Q: What surface does this nanobody cover on its target, a putative bacterial uroporphyrin-III C-methyltransferase?

Target: MPIKIKRVYEKPSRDDGYRVLVDRLWPRGIKKEELKFSEWPKVICPSTELRKEFGHKPEKFGMFRTEYKKELKSAEAHDKLAELAERAQDGNVTLLYAARDEEINHAIVLKEVLDKL

Starting nanobody: QVQLQESGGGLVQPGGSLRLSCAASGFTFSKNVMYWVRQAPEKGLEWVSTISFSGGSKYYKDSVKGRFTVSRDNAKNTLYLQMNSLKPEDAAQYYCATIQDIDSEYHLYRGQGTQVTVSS

Co-folded model of the target and the binder:
Amino acid sequence: MPIKIKRVYEKPSRDDGYRVLVDRLWPRGIKKEELKFSEWPKVICPSTELRKEFGHKPEKFGMFRTEYKKELKSAEAHDKLAELAERAQDGNVTLLYAARDEEINHAIVLKEVLDKL
Amino acid sequence: QVQLQESGGGLVQPGGSLRLSCAASGFTFSKNVMYWVRQAPEKGLEWVSTISFSGGSKYYKDSVKGRFTVSRDNAKNTLYLQMNSLKPEDAAQYYCATIQDIDSEYHLYRGQGTQVTVSS
């Protein structure tokens, strides 16, 4: 089944299934006891260095996408991705992210990688 | 092979308008973020605009915001830049661009460009 993505500020749905928080930093404005998520695998989040270099600048998205894909090739990251992709074969997996732009963000890149596994 | 062909440049007086087009082939246009960049003779390559793959988000360099409008037609594999209220500092070779991953390296693809000349 295709990986789903959803802004963390949107209302949870039963159809979300396994909810995976993929922001390295905790989302602003949400108390930790109030966010429903199944896992927070920081190993597949963009590194602090890459996130700062991107700086949410849309002109840098191409660089960001390429470098993030390189980070995801590490053994630990790849193992987590394979686990999530296998889980998605039998149920919904939803990546939760805070970015406002739904098409220029790290979750779009992560979904692309997971859907090809 | 990624191929991009810009057109629509020309000579225009200050305050005038031009509409640039970019025909794309050799990749899945509708799945790629697209860019407009420009280069003036004494300057390096300068970012002008970014448009998301659906066209739902559009971004502009501050100096062109409100004057330039980027758009795309995914059915025709075409990117557009409407340039209004043109100023002499907008004169440049304009390129449409996309970025692809090849062997863990990003590569900027652009066409030959189209020249925009403003003024007398």

A: It covers a helical stretch and nearby loops, spanning target P58 to K73 and D101 to I108. All structures and binding effects here are computed rather than measured. Numbering runs sequentially along each chain, not by an antibody scheme. Each round mutates the template, the best design so far.

Q: The first round is S52E, in CDR2. What happens?

A: Binder S52 hydrogen-bonds to target E103 and sits against E103 and I104. The mutant is a poorer predicted binder, with no reliable placement on the target. Glutamate is probably too long here, and E103 may repel it.

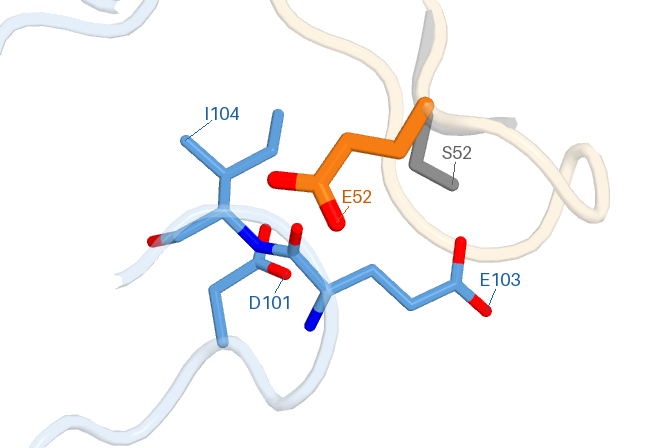
S52E overlaid on the template's pose, with the old side chain gray, the new one orange, and target D101, E103 and I104 blue. The close-ups each come from a single predicted structure, whose polar contacts are dashed; the description keeps to bonds found in a majority of the models.

Q: What about D101H, in the binder's CDR3?

A: This aspartate forms salt bridges with target R65 and K69 and hydrogen-bonds to T66. Histidine is predicted to impair binding. Its contacts are uncertain, but losing the negative charge beside two basic residues is a likely cause.

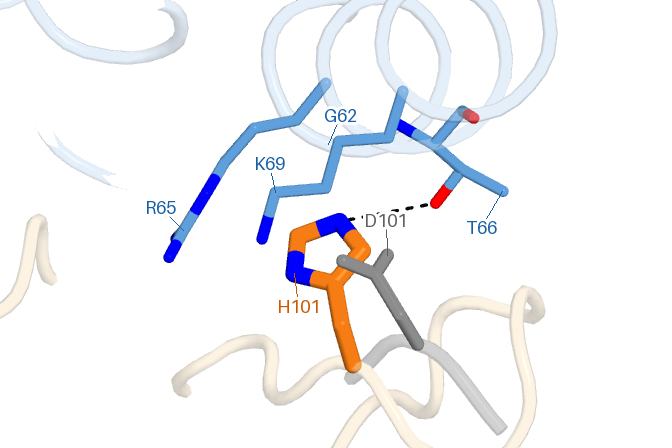
D101H with target G62, R65, T66 and K69.

Q: And F53R, in CDR2?

A: Binder F53 rests against target E103 and I108, and its backbone hydrogen-bonds to E103. Arginine makes a poorer predicted binder. The pose is unresolved, though a charged group plausibly suits nonpolar I108 less than the ring does.

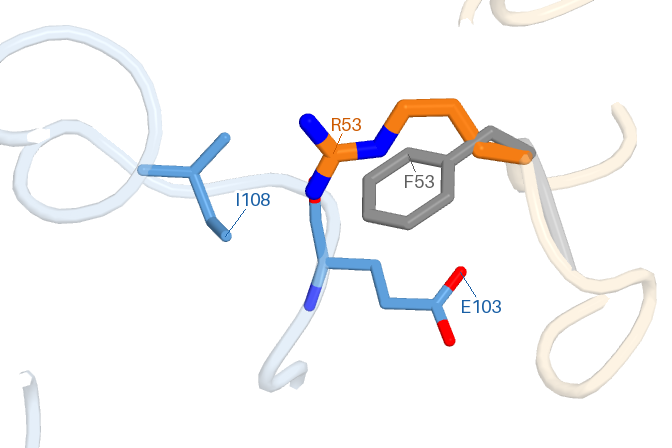
F53R overlaid on the template's pose, with target E103 and I108.

Q: How does F53K compare?

A: It replaces the same ring against E103 and I108, and is also predicted to impair binding. Again no dependable pose emerges. Hydrophobic contact seems to matter more here than a charge complementary to E103.

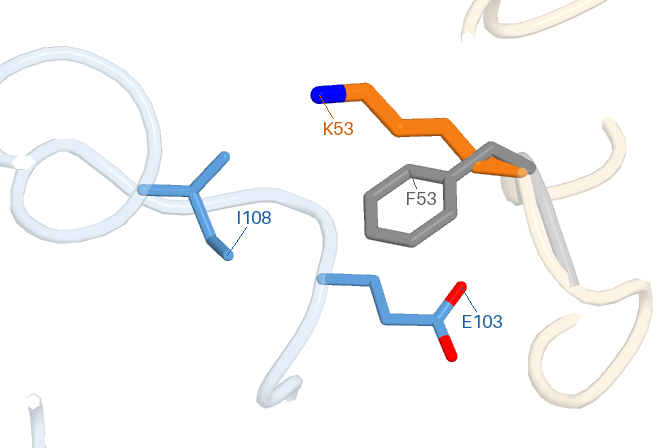
F53K overlaid on the template's pose, beside target E103 and I108.

Q: What does Y35I do in CDR1?

A: Binder Y35 lies against target E59 and hydrogen-bonds to the G62 backbone. The variant is a poorer predicted binder and cannot be placed reliably. Isoleucine cannot make that bond, which may explain the result.

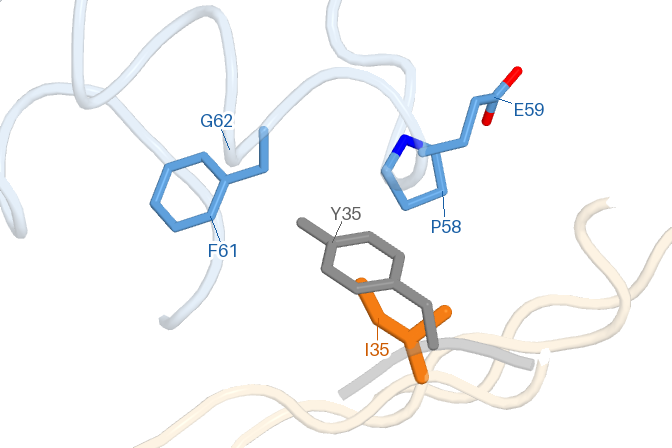
Y35I with target P58, E59, F61 and G62.

Q: And Y35F?

A: This keeps the ring that meets E59 and removes the hydroxyl that reaches G62. It is predicted to impair binding. Although the pose is uncertain, both substitutions point to the hydroxyl as important.

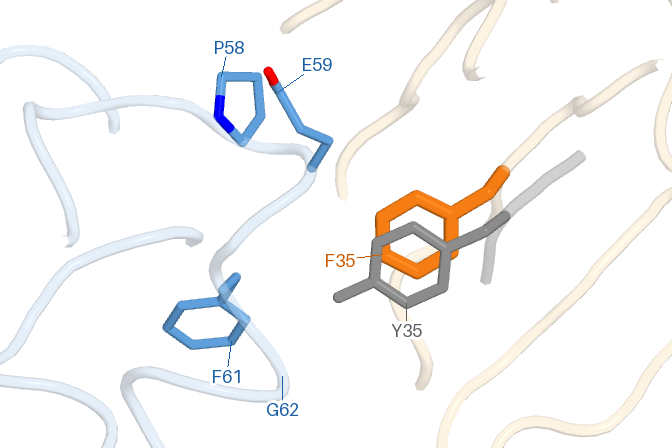
Y35F with target P58, E59, F61 and G62.

Q: What comes of G56K, in CDR2?

A: Binder G56 has no consistent contact with the target. Lysine is predicted to improve binding, so G56K joins the template. It only grazes target E103, suggesting general attraction to this acidic loop.

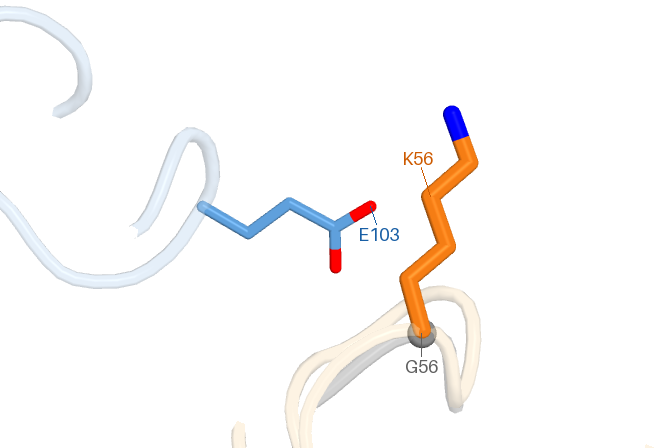
G56K with target E103.

Q: And E105K, in CDR3?

A: Binder E105 brushes target T66 and K70. The mutant is a better predicted binder and becomes the template. K105 merely skims T66, so direct contacts explain little. Reversing the charge might suit the target's acidic residues at longer range.

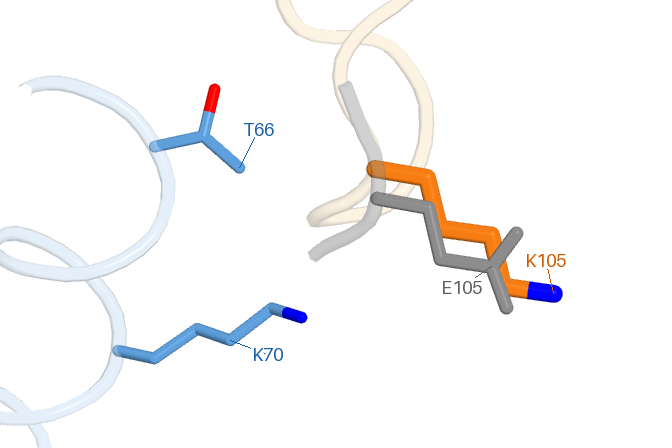
E105K with target T66 and K70.

Q: How does S57F fare in CDR2?

A: Binder S57 hydrogen-bonds to target D101. Phenylalanine is predicted to impair binding. It lies against target D101, E102 and E103 without that bond, and a bulky nonpolar ring probably suits these carboxylates poorly.

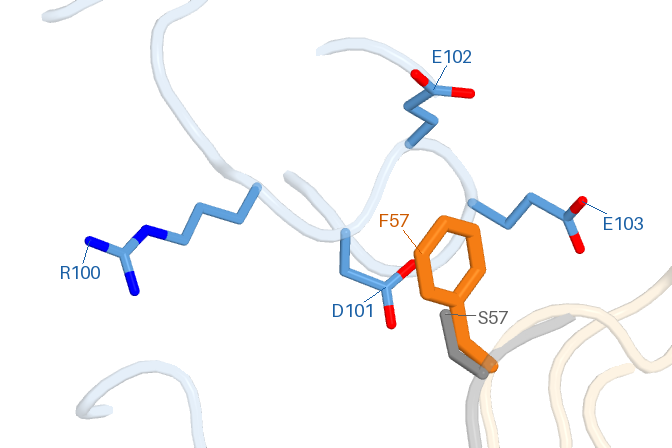
S57F with target R100, D101, E102 and E103.

Q: What about I99D, in CDR3?

A: Binder I99 sits against target G62. Aspartate gives a better predicted binder and is carried forward. D99 still meets G62, and binder Y106 now does too. Attraction to target R65 may contribute, although no salt bridge from D99 appears in this model.

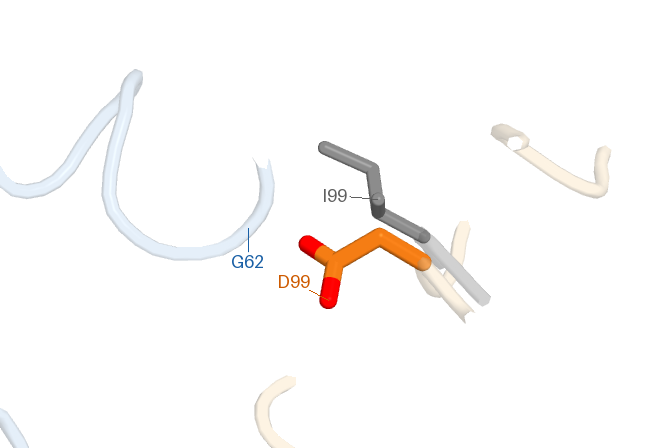
I99D with target G62.

Q: Back in CDR2, what does S52Q do?

A: Binder S52 still hydrogen-bonds to target E103 and nestles against I104. Glutamine makes a much poorer predicted binder, with no trustworthy pose. Since neutral glutamine and acidic glutamate both lose, size is the likely shared problem.

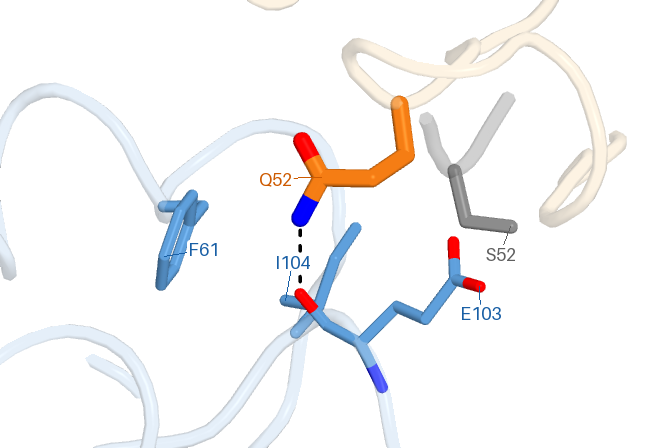
S52Q with target F61, E103 and I104.

Q: And S104T, in CDR3?

A: Binder S104 touches target K70, bonds to it through the backbone, and hydrogen-bonds to K73. Predicted binding is essentially unchanged, so the template keeps serine. Threonine leans on both lysines without those bonds, perhaps trading polar contact evenly for packing.

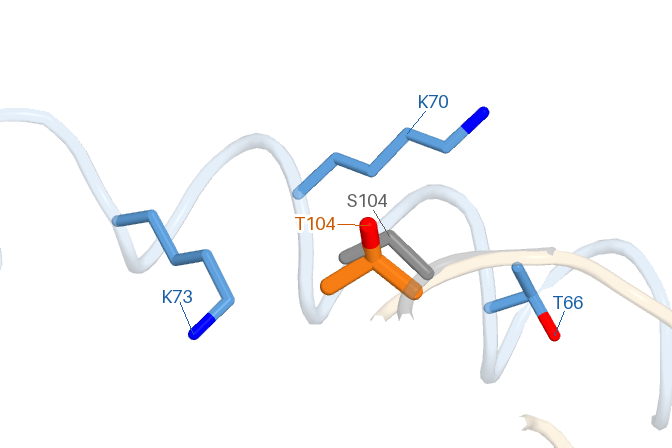
S104T with target T66, K70 and K73.

Q: What happens with S57N?

A: The serine's partner is again target D101. The mutant is a poorer predicted binder. Asparagine keeps a hydrogen bond and adds packing there, so the contacts do not explain the loss. Taken with S57F, it suggests a preference for a small residue.

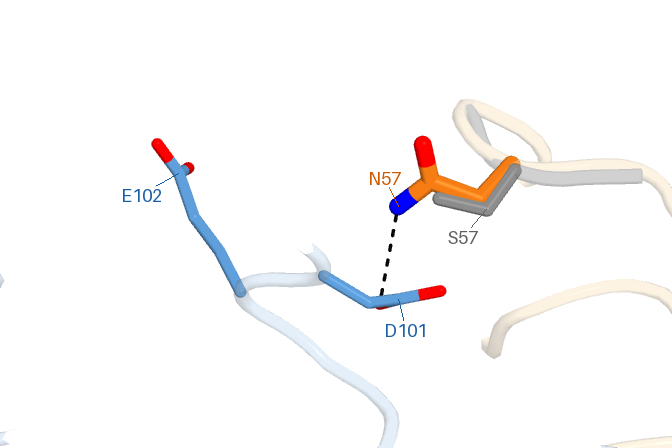
S57N with target D101 and E102.

Q: And nearby S54N?

A: Binder S54 hydrogen-bonds to target E103 through both backbone and side chain. Asparagine is predicted to impair binding severely. Yet both bonds persist, it presses against E103, and binder D99 gains a salt bridge to target R65. These contacts leave the drop unexplained, though strain in CDR2 is possible.

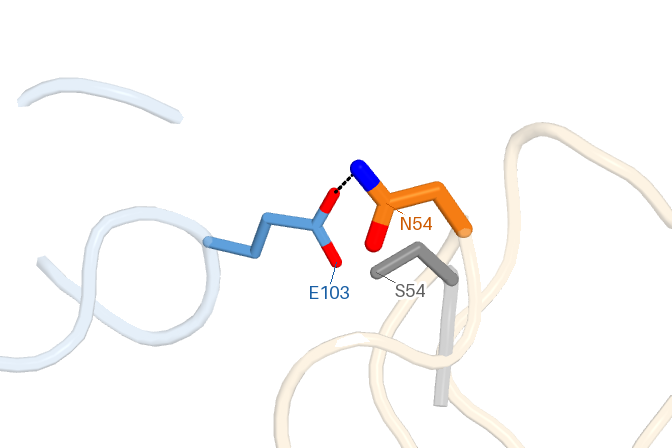
S54N with target E103.

Q: What does T50H do in CDR2?

A: In the current template, T50 touches target P58 and hydrogen-bonds to its backbone. Histidine yields a far poorer predicted binder. It keeps both contacts, but binder V33 loses target F61, binder W47 loses P58, and binder Y35 loses its bond to G62. The larger ring probably pushes the neighboring surfaces apart.

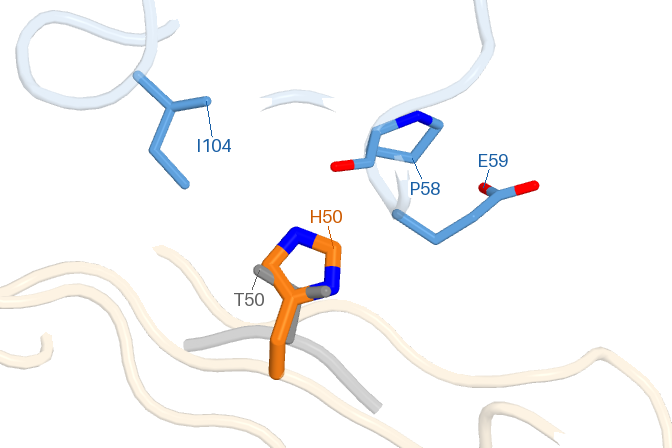
T50H with target P58, E59 and I104.

Q: And G55Y, also in CDR2?

A: Binder G55 makes only glancing contact with target E103. Tyrosine is predicted to impair binding greatly. It finds no lasting partner on the target, so the cause may be internal: this turn may need a backbone shape that glycine adopts easily.

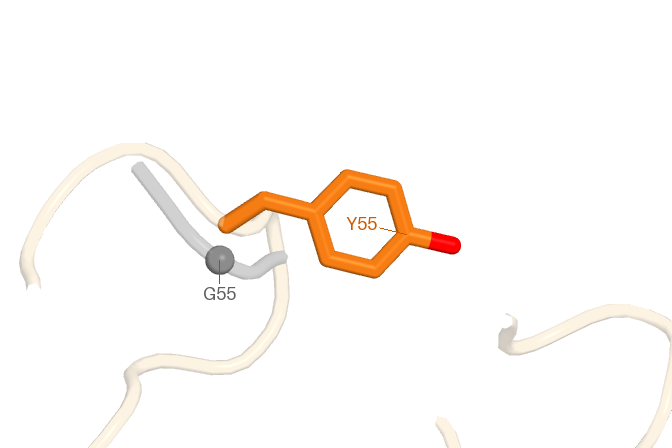
G55Y, with no target residue close enough to be drawn.

Q: Which design comes out best overall?

A: The one carrying G56K, I99D and E105K. It is a far better predicted binder than the start, and its interface is modelled with moderate confidence.

Final nanobody: QVQLQESGGGLVQPGGSLRLSCAASGFTFSKNVMYWVRQAPEKGLEWVSTISFSGKSKYYKDSVKGRFTVSRDNAKNTLYLQMNSLKPEDAAQYYCATDQDIDSKYHLYRGQGTQVTVSS

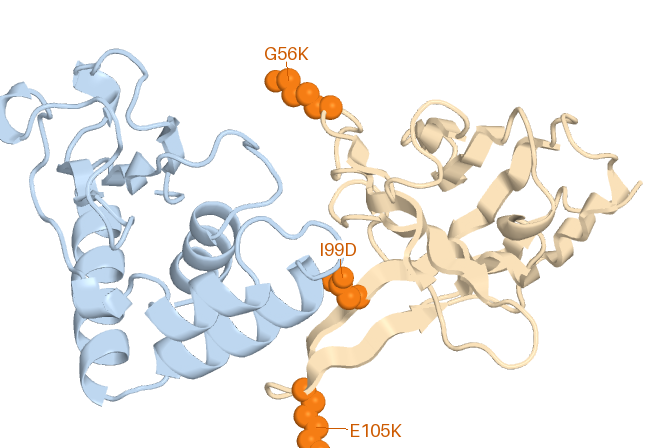
The final complex, with the target pale blue, the binder pale orange and the side chains that differ from the start as orange spheres.

Q: So what does this target want from a binder?

A: At the target's acidic loop, the predictions favor small hydrogen-bond donors: binder S52 and S54 for E103, and S57 for target D101. They also favor hydrophobic F53 against target I108, and glycine at binder position 55.

Along the helix and the loop before it, they favor a compact T50, the hydroxyl of Y35, and an acidic binder D101 facing target R65 and K69. Binder V33, W47, Y59 and Y106 add packing, but no round varies them. Charge appears useful at binder positions with little direct contact, with lysine at 56 and 105 and aspartate at 99, while 104 accepts serine or threonine.

The predictions argue against enlarging binder positions 50, 52, 54, 55 or 57, putting a positive charge at 53, or removing the hydroxyl at 35 or the acid at 101.